Interviewer: The target is a PilZ domain-containing protein from Subtercola: MLARRTSAPPSSLRPMPPPAPTSNPDAEPAYAVPLRVDRGAAPVYRIINVGHEPLDGLTFSLIGSGVMQTGSPRRLDVGGTLDVIIRGEDLARRSVLVVRWFRPSGDEYLWRVSF

The starting nanobody, numbered sequentially along its chain, is: EVKLVESGGGLVQPGGSLRLSCAASGSLSSFVLAGWYRQTPGKQRDLVADITINGNTIYGDSVKGRFTISRDNTKNTVYLQMNSLKPEDTAVYYCYGVDHDNLEYWGQGTQVTVSS

Designer: Every structure and outcome here comes from prediction, with nothing measured in a lab.

Interviewer: What does Tyr59Trp do in the binder's CDR2?

Designer: The mutant ranks about the same, so the parent sequence stays. Tyrosine only grazes target Ala41, and tryptophan finds no lasting partner, suggesting that this position contributes little.

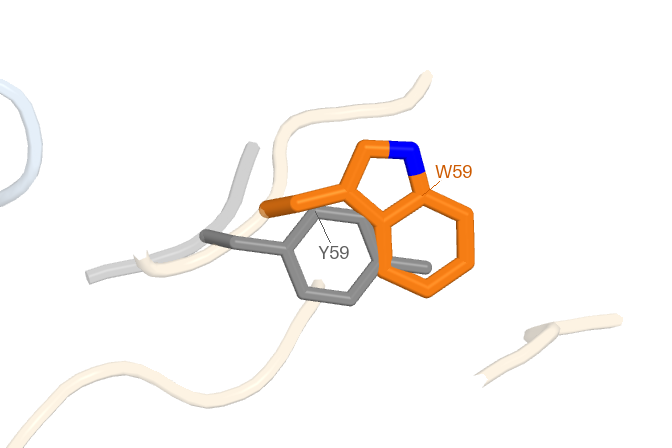
Tyr59Trp, with the old side chain gray and the new one orange; target residues, otherwise blue, are too distant to appear. Each close-up shows one of several predicted models, with close polar atoms joined by dashes; the discussion ignores those that don't recur across predictions.

Interviewer: And Val98Asp, in CDR3?

Designer: It is expected to be a weaker binder and is dropped. Valine rests against target Arg36 and Val50, while the mutant has no reliable placement. Burying a charge may cost more than the nearby arginine repays.

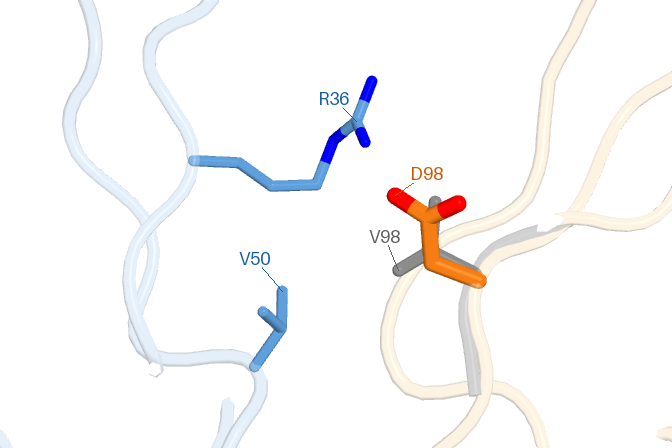
Val98Asp laid onto the parent's pose, beside target Arg36 and Val50.

Interviewer: What about Leu33Val, in CDR1?

Designer: It ranks higher and becomes the parent sequence. Both side chains lean on target Ile48, but the shorter one may let neighbouring loops settle differently. Binder Thr52 now touches target Gly79, and binder Asn56 replaces Asn54 in hydrogen bonding to that glycine's backbone.

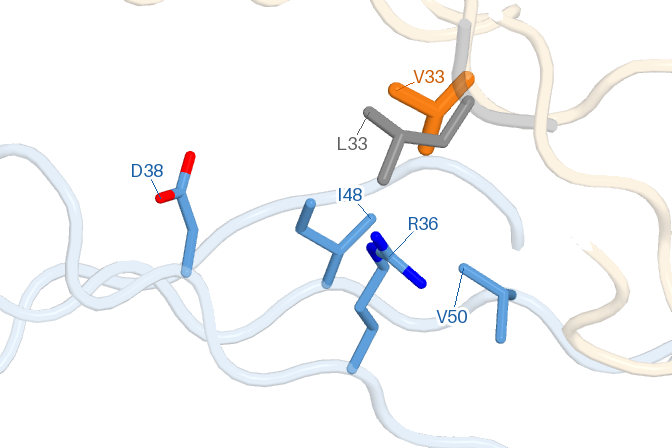
Leu33Val among target Arg36, Asp38, Ile48 and Val50.

Interviewer: How do Thr52Ile and Val98Thr fare together?

Designer: The pair ranks far lower and is discarded. In the parent, Thr52 hydrogen bonds to the backbone of target Gly79, and Val98 lies against target Arg36. The mutant cannot be placed with confidence. Either losing the hydroxyl at 52 or adding one at 98 could be responsible.

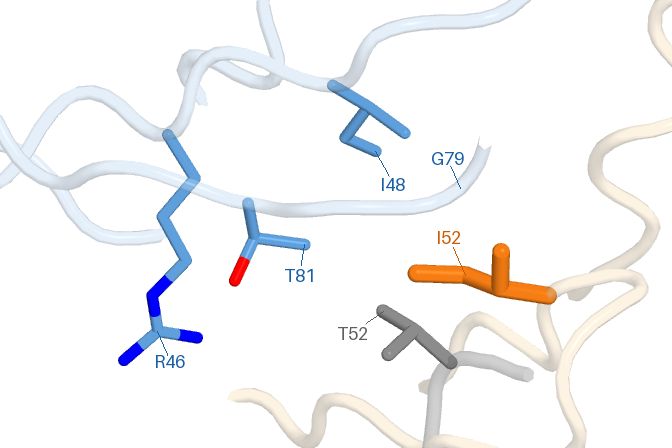
Thr52Ile with target Arg46, Ile48, Gly79 and Thr81.

Interviewer: What happens with Asp99Ser, in CDR3?

Designer: The ranking hardly moves, and Asp99 stays. Either residue only brushes target Val50. Hydrogen bonds reshuffle elsewhere, with no apparent net benefit.

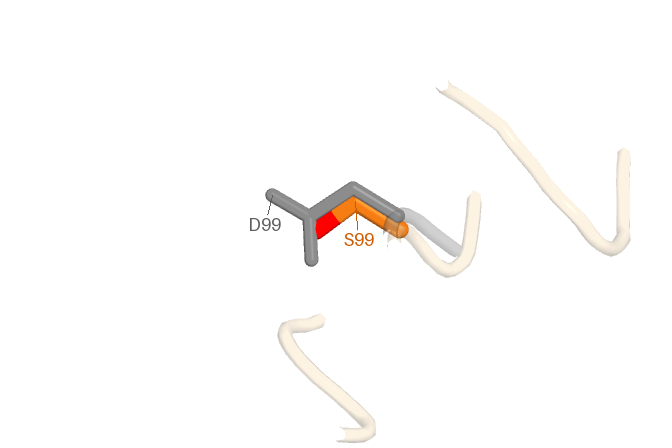
Asp99Ser, with no target residue near enough to draw.

Interviewer: And Ile58Gln with Val98Glu?

Designer: That mutant is expected to be a much weaker binder, so neither mutation is kept. Ile58, in CDR2, sits against target Arg46, as Val98 does against target Arg36. With both made polar, no dependable pose emerges, and this pair alone cannot separate their effects.

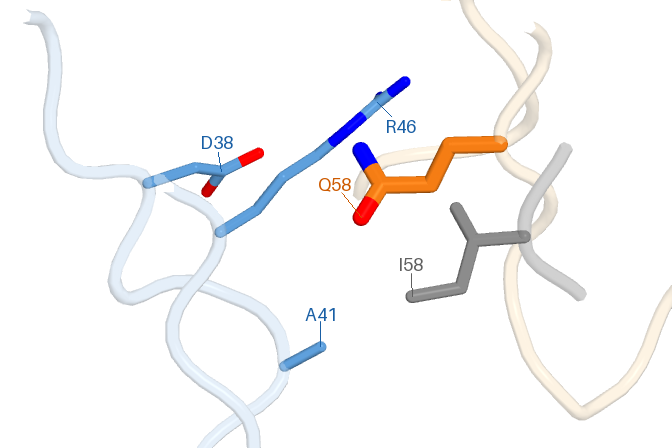
Ile58Gln near target Asp38, Ala41 and Arg46.

Interviewer: What about Val98Glu alone?

Designer: It ranks far lower too, and valine stays. This mutation is enough to leave the pose uncertain. Glutamate might seem a natural partner for target Arg36, but arginine also has a hydrocarbon stem, which may prefer a nonpolar neighbour.

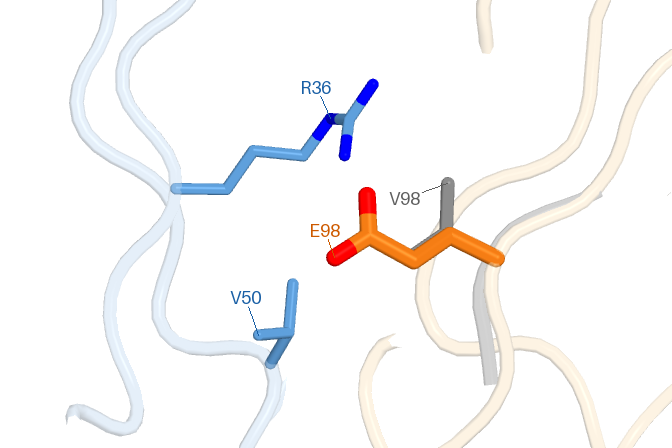
Val98Glu laid onto the parent's pose, with target Arg36 and Val50.

Interviewer: How does Ile58Tyr do?

Designer: It is expected to be a stronger binder and joins Leu33Val in the parent sequence. Tyrosine keeps the contact with target Arg46, and its ring plausibly offers arginine a broader surface. Elsewhere, binder Asp50 no longer sits close to the like charge of target Asp38, and CDR3 gains hydrogen bonds to target His52 and the Leu35 backbone while losing one to the Val50 backbone.

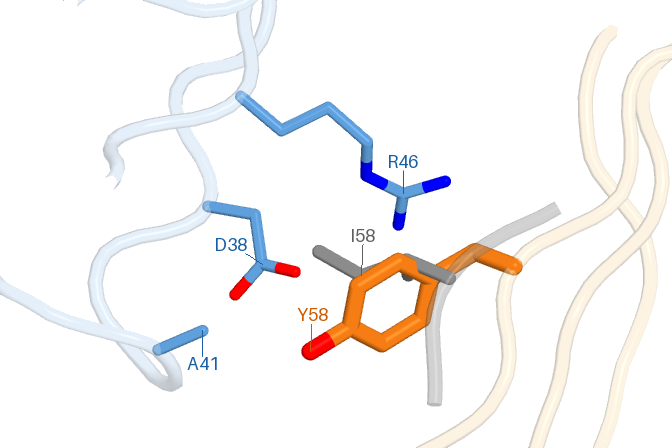
Ile58Tyr beside target Asp38, Ala41 and Arg46.

Interviewer: What comes of Asp50Tyr in CDR2 plus Asp101Thr in CDR3?

Designer: The mutant ranks lower and is set aside. Asp50 forms a salt bridge with target Arg46. Tyrosine trades that for a hydrogen bond to target Asp38 and contact with Ile48, while binder Tyr58 loses its hold on the arginine. Thr101 also gives up aspartate's hydrogen bond to target His52. The disruption around the arginine is a plausible cause, but neither mutation is isolated.

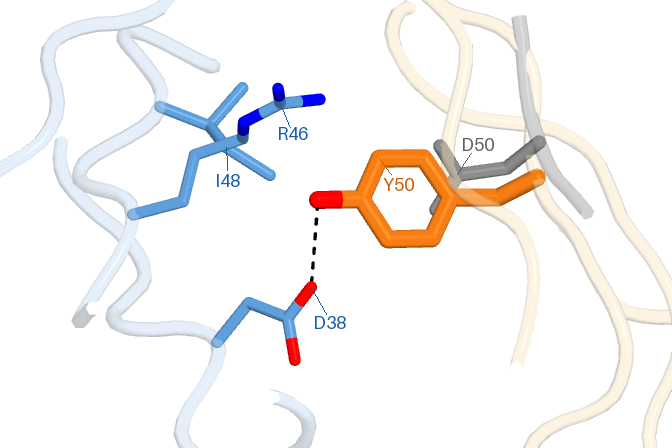
Asp50Tyr with target Asp38, Arg46 and Ile48.

Interviewer: And Asn54Ser in CDR2 plus Asp101Gly?

Designer: This pair ranks higher, and both enter the parent sequence. Asn54 hydrogen bonds to the target backbone at Val78, whereas serine does so at Gly79. Gly101 has no persistent contact, giving up the bond to target His52, but binder His100 gains one to the target's Val50 backbone and binder Asn102 gains one to target Arg36. Serine may fit the target loop better, or glycine may free its neighbours; the credit cannot be divided.

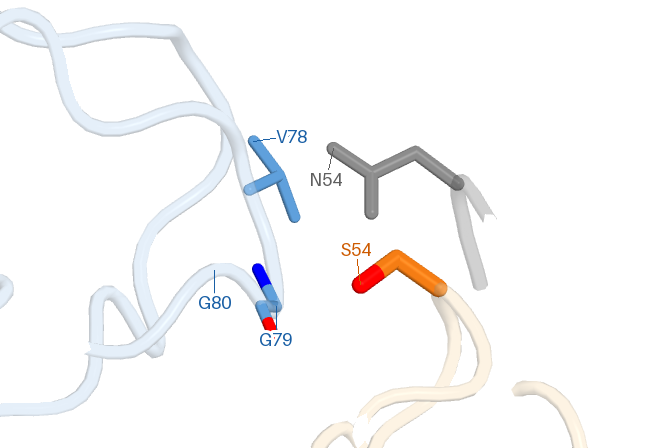
Asn54Ser by target Val78, Gly79 and Gly80.

Interviewer: What does Val98Gln do?

Designer: A much weaker binder is expected, so it is dropped. Glutamine hydrogen bonds to target Arg36 where valine nestled against it, but binder Asn102 loses its bond to that arginine and binder Glu104 loses its packing there. Since glutamine is neutral, the trouble at 98 seems to extend beyond charge to polarity in general.

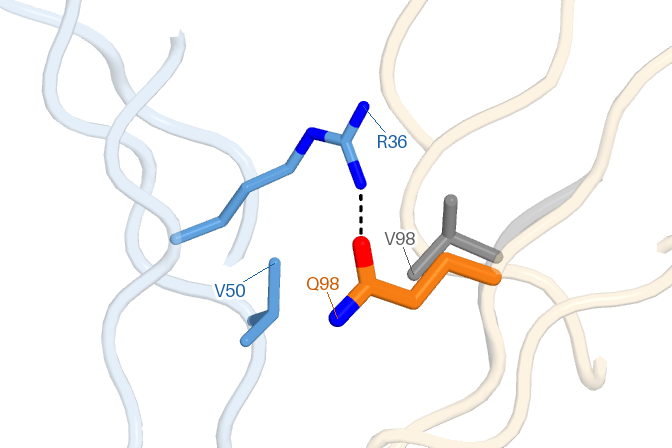
Val98Gln next to target Arg36 and Val50.

Interviewer: And Glu104Gln, further along CDR3?

Designer: It ranks lower, and glutamate stays. Glu104 lies along target Arg36 and forms a salt bridge with it. The mutant adopts a different pose, with glutamine meeting target Ala41 and the Ala42 backbone. The side chains are similar in shape, so the charge probably helps position the binder.

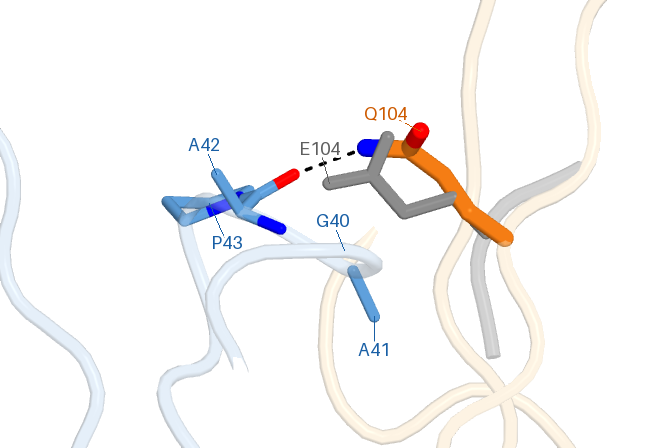
Glu104Gln, with the parent laid onto the new pose, near target Gly40, Ala41, Ala42 and Pro43.

Interviewer: How about Tyr96Asp, at the base of CDR3?

Designer: It is expected to bind more weakly and is not kept. Tyrosine has no stable target contact, and aspartate scarcely reaches target Arg36. Binder Asn102 and Glu104 lose a hydrogen bond and packing, respectively, with that arginine, so tyrosine may support the loop indirectly.

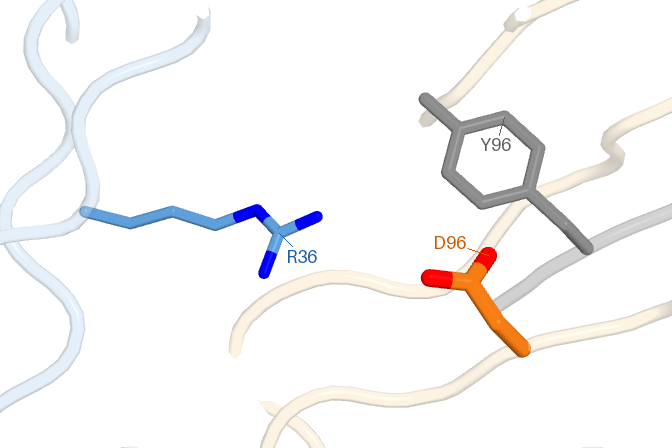
Tyr96Asp with target Arg36.

Interviewer: What happens with Thr52Val and Tyr58Arg?

Designer: Together they rank far lower, leaving the parent sequence unchanged. Valine touches target Thr81 but lacks the hydroxyl that bonds to the Gly79 backbone. Arg58 gains a salt bridge with target Asp38, yet puts positive charge beside target Arg46, and binder Asp50 again lies near target Asp38. The lost bond and the repulsions could all contribute.

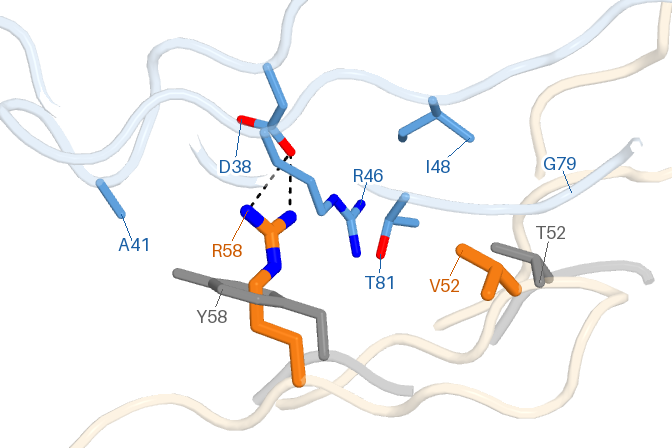
Thr52Val and Tyr58Arg among target Asp38, Arg46, Gly79 and Thr81.

Interviewer: And Asn56Pro, in CDR2?

Designer: It ranks roughly level with the parent, which keeps asparagine. Proline forfeits the hydrogen bond to the target's Gly79 backbone and only skims Gly79 and Thr81. Binder Ser54 gains a bond to the backbone of target Val78, which may compensate.

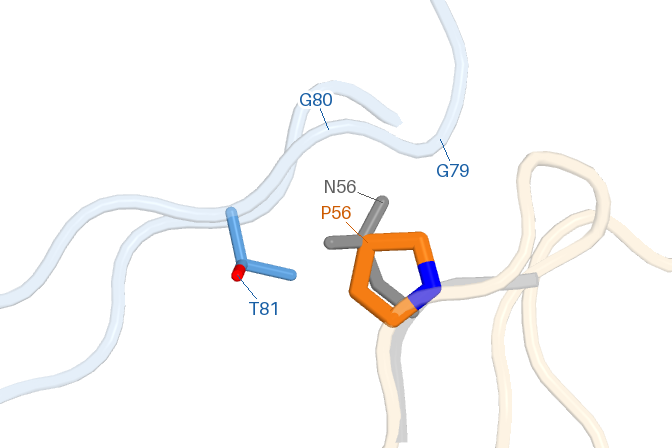
Asn56Pro near target Gly79, Gly80 and Thr81.

Interviewer: What about Val32Gln, in CDR1?

Designer: It ranks far lower and is rejected. Valine makes a nonpolar contact with target Val50. With glutamine the pose shifts: the new side chain meets target Val44 and hydrogen bonds to Asp83, while binder His100 loses its bonds to the target backbone at Val50 and Gly51. The valine pairing probably helps keep the binder aligned.

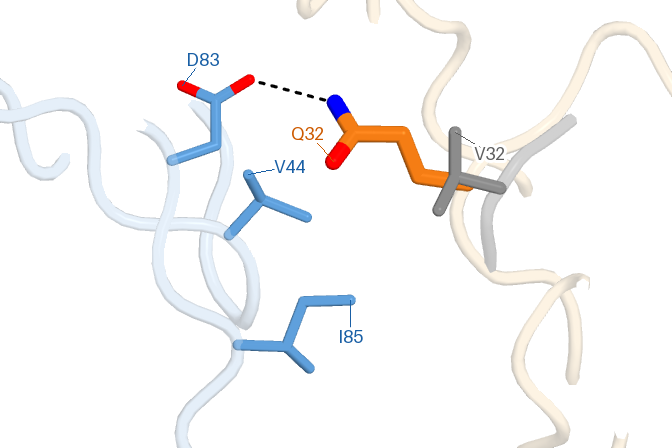
Val32Gln, with the parent laid onto the new pose, beside target Val44, Asp83 and Ile85.

Interviewer: Which design ranks highest overall?

Designer: The one carrying Leu33Val, Asn54Ser, Ile58Tyr and Asp101Gly, which has a confidently predicted interface and is expected to be a far stronger binder than the start: EVKLVESGGGLVQPGGSLRLSCAASGSLSSFVVAGWYRQTPGKQRDLVADITISGNTYYGDSVKGRFTISRDNTKNTVYLQMNSLKPEDTAVYYCYGVDHGNLEYWGQGTQVTVSS

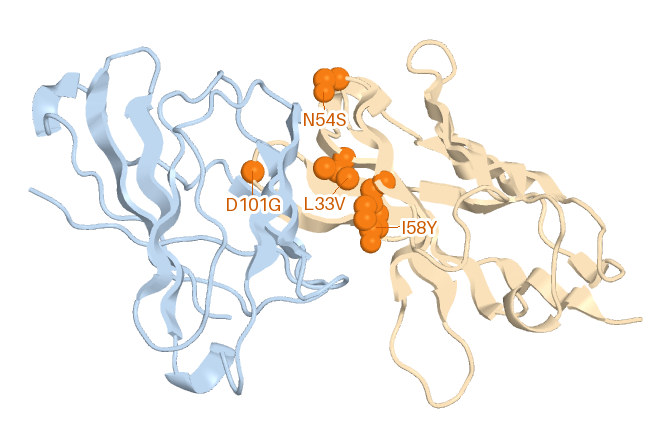
The final complex, with the target pale blue, the binder pale orange and the mutated side chains as orange spheres.

Interviewer: What does this target want from a binder?

Designer: The predictions favor giving each of two target arginines a packing partner and an acidic one: binder Val98 and Glu104 for Arg36, and binder Tyr58 and Asp50 for Arg46. They also favor compact nonpolar side chains at binder positions 32 and 33, against target Val50 and Ile48.

Around these, the preferred design uses polar side chains to reach the target's backbone. Binder Thr52, Ser54 and the more dispensable Asn56 bond to target Gly79, and binder His100 bonds to target Val50 and Gly51. Binder Asn102 adds a bond to the side chain of target Arg36. Ser54 and Gly101 are supported only as a pair, and binder Tyr96 seems worth keeping despite its lack of direct contact.

The predictions argue against polar replacements for binder Val32 or Val98, against neutralizing Glu104 and, less certainly, against removing Thr52's hydroxyl or placing a positive charge at 58. A new hydrogen bond or salt bridge is no assurance of a higher rank when it disturbs the contacts around it.